Student: The target is a nuclear transport factor 2 family protein from an unclassified Novosphingobium.

Target sequence: MSDAGALQELIDKAAVSDVVYSYATAVDTRDWNLFRSLFIDPLLLDFSTFHPSLKREISVYELLDITRKLSAFDSTQHLMGNHRHTIDGDRATCISYLHAGHFMTRDGKQYAAFLCGYYTYELQRRPDGWKIDSYGLNVTAEYGDLQVMEWAGLR

Starting minibinder: MSREERPPELDAAGRSLFEDILRRARELAELEAASDGSPESEAEIRRRALRLYWLIFMLRMFGFPDFLDE

Structure prediction before any mutation:
């Protein structure tokens, strides 16, 4: 591998990771313009870890409408890490491990529910950067305060 | 696509998830009724309850409200 090829691979891996970090930032700061900018329209969403029926092709508008429902929590924090990449020309994959906190405050007390697992992203290179055309969540554990989820469901 | 207007395949998907939620709720009630109060039993009950609430949240997130009235 040439020095230029090795440098390009490092640049590509960093750029792919930055898209994945931007997903977390966009969601947690409710930056829906940033969120929309990360995706190819339409994309494949794979949330089959919850139920097989939650795997389908969707529009970015539809994904945005779904994702905005996380505003039912007072705040969220998606920590994304331990990235594993493949770069193959204009295609990339990224596995990103996830620890996601979902928080509610009631009567001065903070409650939290957590998801653990990893996202699998598939991306294509575009003139304006890497963009996601498929992603899914694989949940390995959940823990925390049951009432957070109960209260979020009432909003 | 709006909350009030969904493709037929989404309605079938939502009904399938709702039926799974009902099945899991019945299984959880049976587990609670049979519980010996041990830490292991209580932990399993809490784990299943939390997963069940996540599934309910996902059902609402994807906008499947119509068959909840059935």
């Amino acid at each position: 591998m040439s020095d230029a090829g090795a440098l390009q691979e490092l640049i590509d891996k960093a750029a792919v990771s930055d898209v994945v970090y931007s997903y977390a930032t966009a969601v947690d700061t409710r930056d829906w313009n940033l969120f929309r900018s990360l995706f190819i329209d339409p994309l494949l969403l794979d949330f089959s870890t919850f139920h097989p029926s939650l795997k389908r092709e969707i529009s970015v508008y539809e994904l945005l409408d779904i994702t905005r429902k996380l505003s039912a929590f007072d705040s969220t924090q998606h920590l994304m890490g331990n990235h594993r990449h493949t770069i193959d020309g204009d295609r990339a994959t990224c596995i990103s491990y996830l620890h996601a906190g979902h928080f509610m405050t009631r009567d001065g007390k903070q409650y939290a529910a957590f998801l653990c697992g990893y996202y699998t992203y598939e991306l294509q290179r575009r003139p304006d950067g890497w963009k996601i055309d498929s992603y899914g969540l694989n949940v390995t554990a959940e823990y925390g305060d049951l009432q957070v989820m109960e209260w979020a469901g009432l909003r | 696509m709006s909350r009030e207007e969904r493709p037929p395949e989404l309605d079938a998907a939502g009904r399938s998830l709702f039926e799974d939620i009902l099945r899991r709720a019945r299984e959880l009630a049976e587990l609670e009724a049979a519980s010996d109060g041990s830490p292991e039993s209580e932990a399993e009950i809490r784990r299943r309850a939390l997963r069940l609430y996540w599934l309910i949240f996902m059902l609402r997130m994807f906008g499947f409200p119509d068959f909840l009235d059935e």

Tutor: Nothing here has been assayed; the structures and all effects on binding are a model's predictions.

Student: Is L50M/Y53R, in the binder's second helix, an improvement on the starting design?

Tutor: Yes, a predicted improvement, and it becomes the current lead. M50 stays against target E142, Y143 and L146, trading M149 for G144. R53 loses none of the tyrosine's contacts and adds a salt bridge to target E150. Pairing those charges may help, though neither mutation is tried alone.

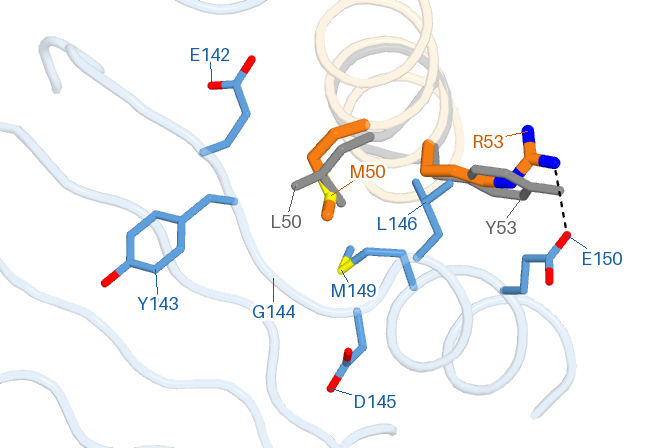
L50M/Y53R near target E142, Y143, L146 and E150, with old side chains gray, new ones orange and target residues blue. In every panel, a dashed line is a polar contact in that particular model; the text counts only contacts that most of the models share.

Student: Tell me if L55M/M61A, in the same helix, compromises binding.

Tutor: It doesn't; predicted binding strengthens, and both mutations carry forward. M55 only grazes target F50, where leucine rested. A61 gives up target I66, L70 and a backbone hydrogen bond, keeping contact with K69. Meanwhile binder M58 reaches target F47, so a smaller side chain may let the helix settle differently.

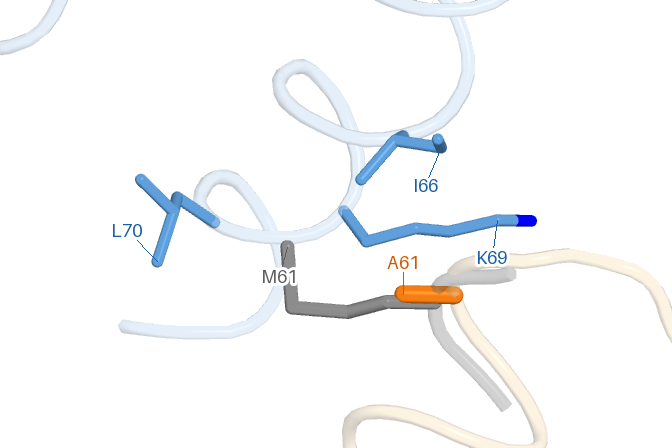
M61A beside target I66, K69 and L70.

Student: Good or bad for binding: A13V/S16N, in the first helix?

Tutor: Bad, by prediction. Position 13 loses its backbone hydrogen bond to target S53, and 16 its faint contact with H51. Binder L10 and L17 also leave target R56 and L54, suggesting that the bulkier residues unseat this helix.

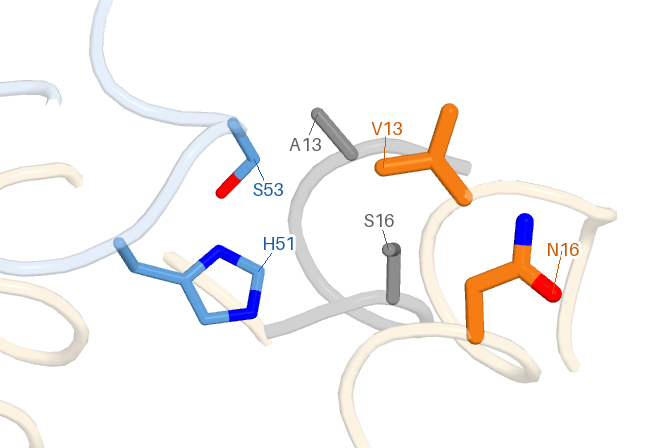
A13V/S16N with target H51 and S53.

Student: Which way does binding move with W54F/M58Y/R60S?

Tutor: Sharply downward in the model. Binder W54 sits among target F50, H102, L115, E142 and M149; phenylalanine reaches A113 and F114 but loses F50. Binder Y58 loses target L54, while position 60 hardly touches the target either way. Poorer filling of this largely hydrophobic surface is a plausible cause.

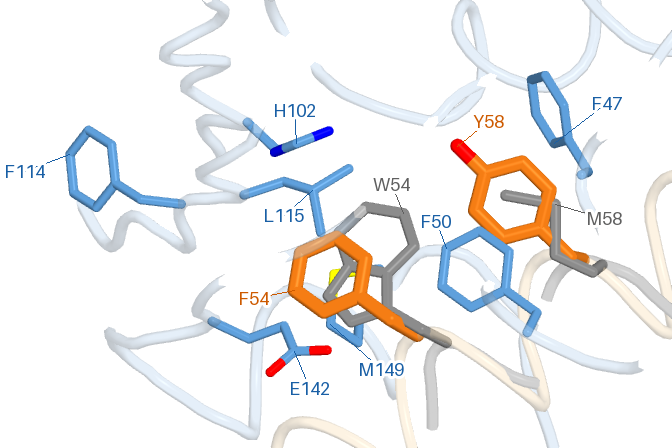
W54F/M58Y among target F47, F50, H102, L115 and M149.

Student: Does R51L/F62L improve on the current lead?

Tutor: No, it's a large predicted step backward, and the binder changes position. Leucine cannot make R51's salt bridge to target E142 or its hydrogen bond to the T49 backbone. Binder L62 loses target I66, though it picks up F47, K55 and a backbone hydrogen bond to R56.

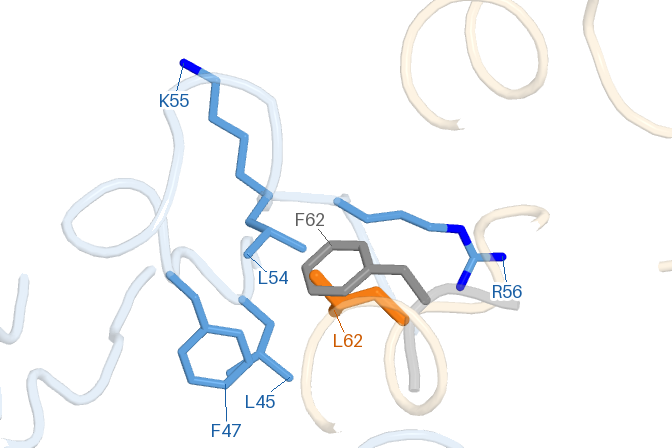
F62L near target L45, F47, L54 and R56, with the old binder laid onto the new pose.

Student: Does L17T/W54M/F62V compromise binding?

Tutor: Yes, severely in the prediction. All three hydrophobic side chains shrink, including binder L17, which lay against target H51 and L54. The model cannot place this mutant reliably, so there are no new contacts to interpret.

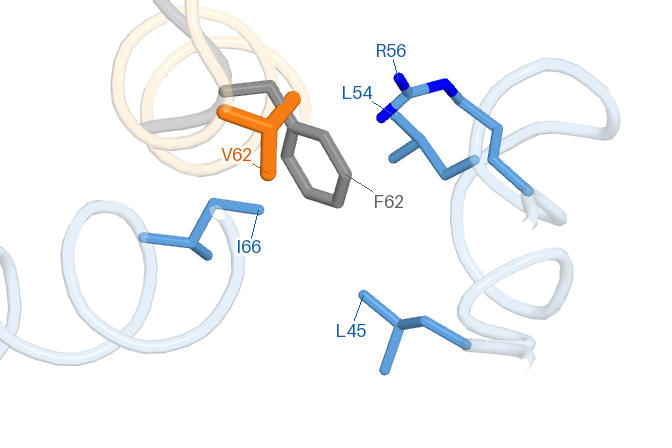
F62V laid onto the earlier design's pose, near target L45, L54, R56 and I66.

Student: Is W54H/A61W good or bad?

Tutor: It's predicted to be very bad. Binder H54 hydrogen-bonds to target E142 but leaves H102, L115 and M149. W61 adds contacts with target F47 and I66, which apparently cannot make up for the space the small, polar histidine leaves empty.

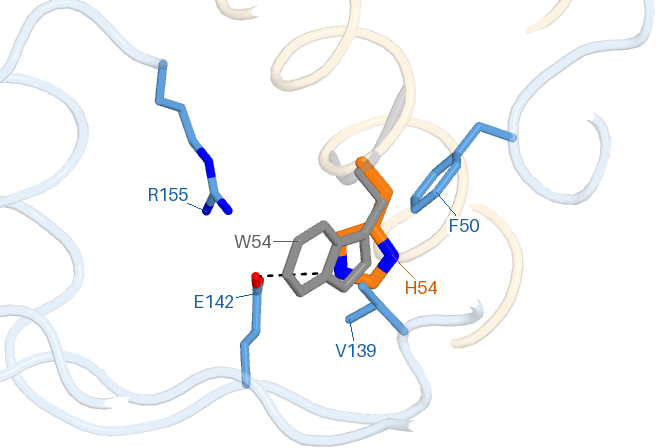
W54H near target F50, V139 and E142, with the old binder laid onto the new pose.

Student: What direction does R51S/R53N/W54L take?

Tutor: Computed binding deteriorates steeply. The short residues at 51 and 53 no longer hold the target, so the salt bridges to E142 and E150 vanish. Leucine at 54 retains only target F50 and M149. Charge pairing and hydrophobic burial are lost together.

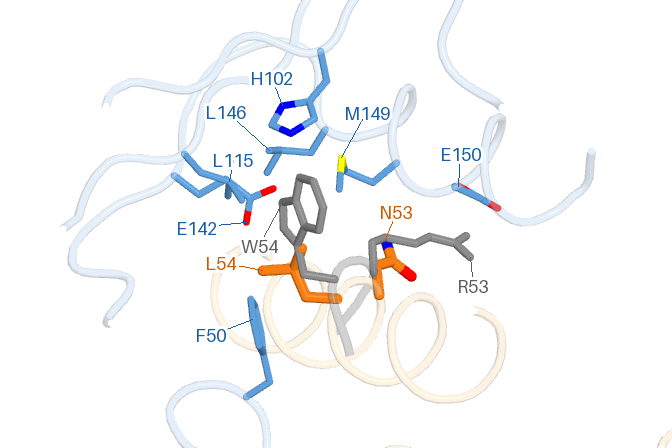
W54L/R53N with target F50, H102, L115, M149 and E150.

Student: Is A49L/F62Y an improvement?

Tutor: No, it's expected to bind much less well. Binder A49 touched target L146, but leucine does not, and neighboring M50 leaves target Y143 and G144. Y62 exchanges target L45 for R56. Extra bulk at 49 may disturb that end of the helix.

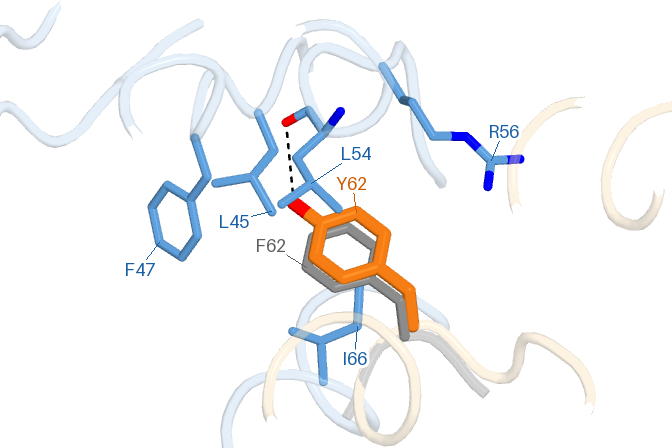
F62Y among target L45, F47, L54, R56 and I66.

Student: Tell me whether F57M/P65D/E70Q compromises binding.

Tutor: It strengthens predicted binding, and this mutant becomes the current lead. M57 keeps target L70, F73 and M149, swapping K69 for A152, while binder M58 and A61 now reach L70. Flexible methionine may fit this nonpolar patch more closely. D65, in the third helix, and Q70, in a loop, make no lasting target contact, but could still contribute.

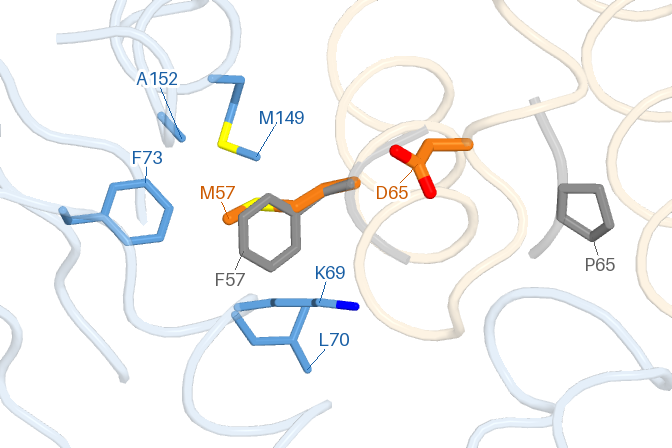
F57M/P65D, with target K69, L70, F73, M149 and A152.

Student: Good or bad: M55Q/G63A?

Tutor: Very bad, the model says. Q55 gains a hydrogen bond to the target F50 backbone, but the binder shifts, losing contacts with target Y143, G144 and L146. Loop residue 63 only brushed target K69. Glycine may permit a turn that alanine strains, but the contacts don't settle it.

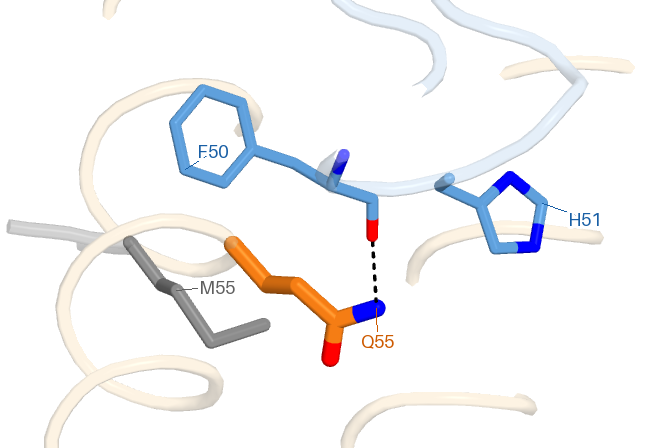
M55Q beside target F50 and H51.

Student: Which way does L10D/L17T send binding?

Tutor: Far downward in the prediction. D10 scarcely reaches target R56, where leucine rested, despite their opposite charges. T17 still meets target H51 and L54, but the binder moves and A13 loses its bond to target S53. The leucines probably help seat the first helix.

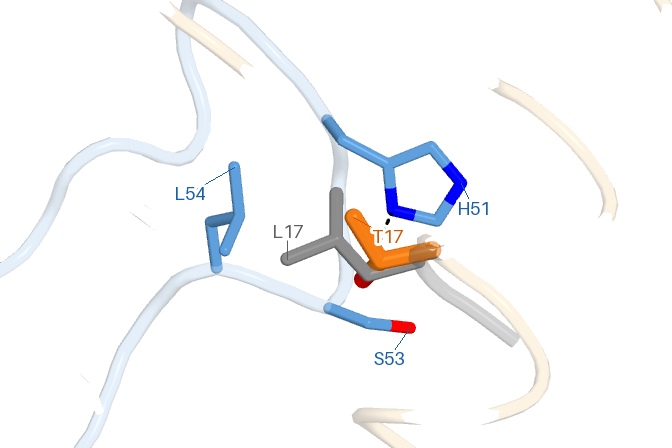
L17T near target H51, S53 and L54, with the old binder laid onto the new pose.

Student: Is R53E/F62Y better than the current lead?

Tutor: No, it's predicted to be on par, so the lead stays. E53 loses the salt bridge to target E150 but keeps M149. Y62 leaves target L45 and hydrogen-bonds to the target L54 backbone. Either the effects offset or both are small. So that bridge looks dispensable, and F62Y alone may not explain the earlier fall with A49L.

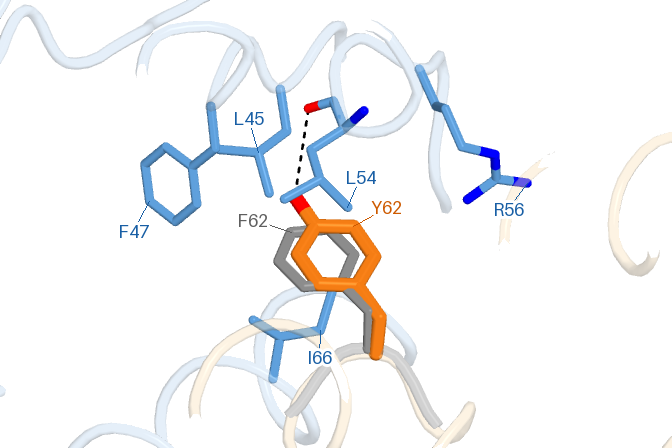
F62Y with target L45, F47, L54, R56 and I66.

Student: Is binding compromised by M50L/M58A?

Tutor: Yes, greatly, as modelled. Binder L50 keeps only target E142. M58 spanned target F47, F50, L54 and L70, whereas alanine just skims L54, probably leaving a hydrophobic gap.

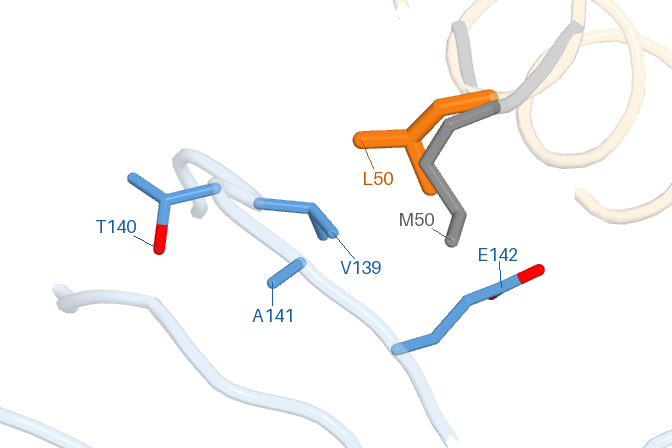
M50L near target V139, T140, A141 and E142, with the old binder laid onto the new pose.

Student: And R51K/R60H, good or bad?

Tutor: Bad for predicted binding. Lysine keeps the hydrogen bond to target T49 but loses the E142 salt bridge, while H60 gains contacts with target G153 and R155. Positive charge alone may be insufficient at 51, where arginine's longer, forked side chain engages both partners.

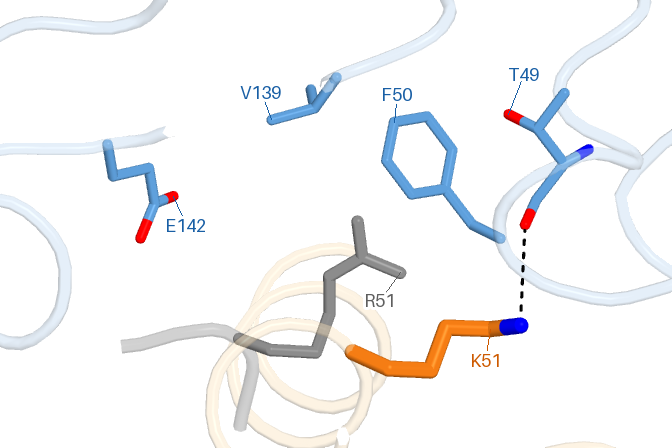
R51K with target T49, F50, V139 and E142.

Student: What is the direction for L10R/R51S/M58H?

Tutor: Steeply downward in the model, which finds no trustworthy placement. Going by the lead's contacts, R10 would face the like charge of target R56, S51 would fall short of E142, and H58 would bring polarity into a hydrophobic patch.

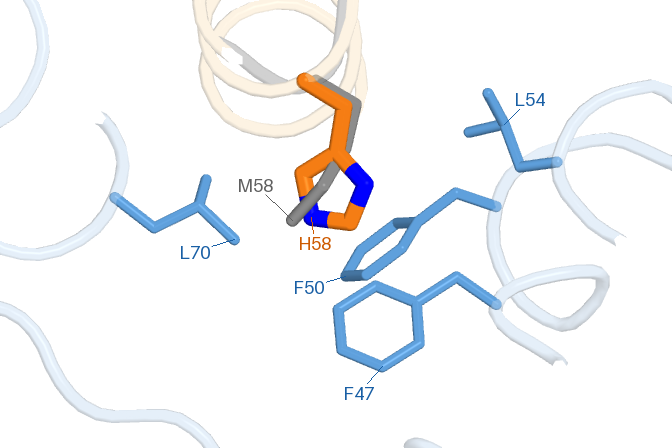
M58H laid onto the earlier design's pose, among target F47, F50, L54 and L70.

Student: Does A49M/R51E improve on the lead?

Tutor: No, it's a predicted step backward. Neither new residue holds the target, so position 49 loses L146 and 51 loses T49, F50 and E142. Binder R53 picks up a salt bridge to target E142, apparently without making good the loss.

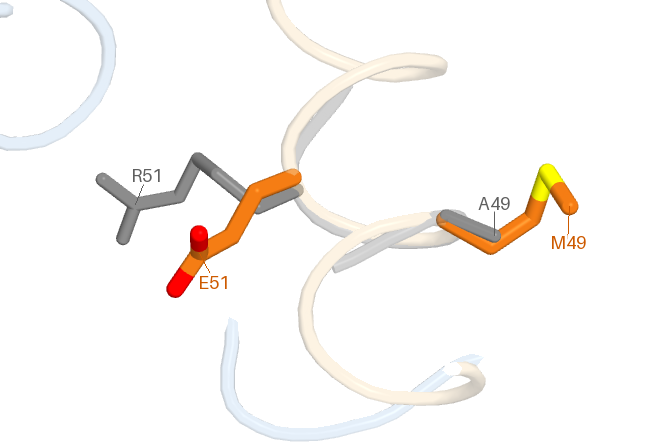
R51E/A49M, with the old binder laid onto the new pose and no target residue close enough to draw.

Student: Tell me if A49R/M58F/A61I compromises binding.

Tutor: Yes, heavily, by prediction. R49 still touches target L146, but F58 loses target L54 and L70, and I61 moves from L70 to I66 and K69. Binder M57 leaves target L70 too, suggesting that the bulkier residues hold the helix away from it.

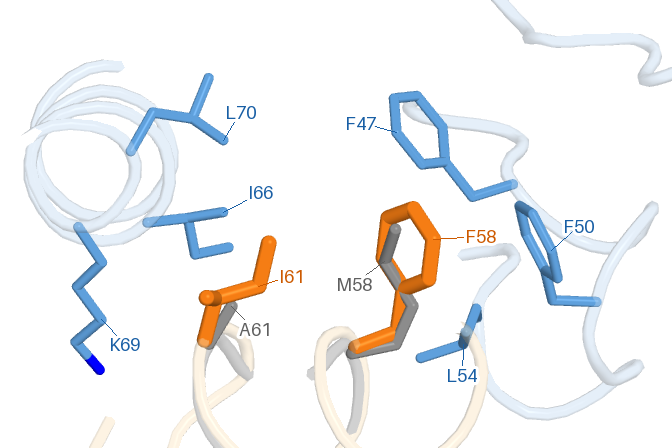
M58F/A61I among target F47, F50, L54, I66, K69 and L70.

Student: Good or bad for binding: M50H/W54I/A61I?

Tutor: Very bad, as computed. Binder H50 hydrogen-bonds to target E142 but loses Y143, G144 and L146. I54 retains only target F50, and I61 makes just glancing contacts. The binder shifts and R51's salt bridge breaks, so the new hydrogen bond seems a poor trade.

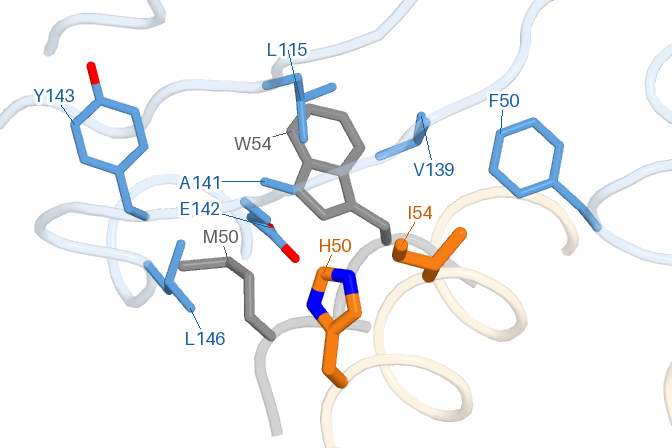
W54I/M50H near target F50, L115, E142, Y143 and L146.

Student: Which design comes out best overall?

Tutor: The one carrying L50M/Y53R/L55M/F57M/M61A/P65D/E70Q. It is predicted to bind far better than the start, with a confidently modelled interface.

Final sequence: MSREERPPELDAAGRSLFEDILRRARELAELEAASDGSPESEAEIRRRAMRLRWMIMMLRAFGFDDFLDQ

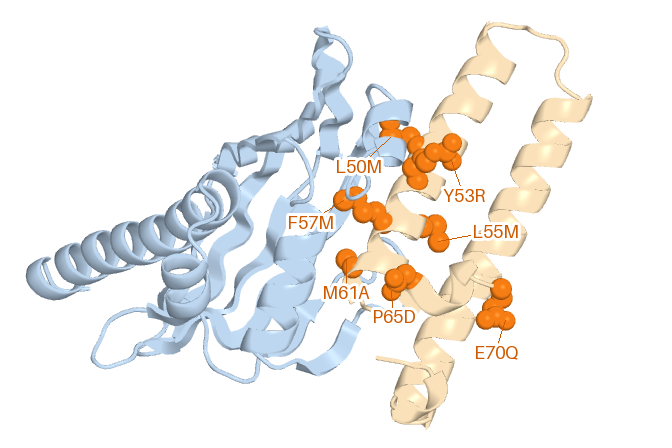
The final complex, with the target pale blue, the binder pale orange and side chains that differ from the start as orange spheres.

Student: What does this target want from a binder?

Tutor: The predictions favor a largely hydrophobic second helix, though mutations came in groups, so individual roles are inferred. That means tryptophan at 54 among target F50, H102, L115 and M149, flexible methionines at 50, 57 and 58, and an aromatic ring at 62. Arginine at 51 pairs with target E142 and the T49 backbone, while the charge at 53 seems negotiable. On the first helix, leucines at 10 and 17 rest against the target's R56 and its H51 and L54, respectively.

The predictions also favor alanine at 13, 49 and 61, and glycine at 63. They argue against shrinking 54, putting rings or alanine at 58, and trading hydrophobic contact for an isolated hydrogen bond.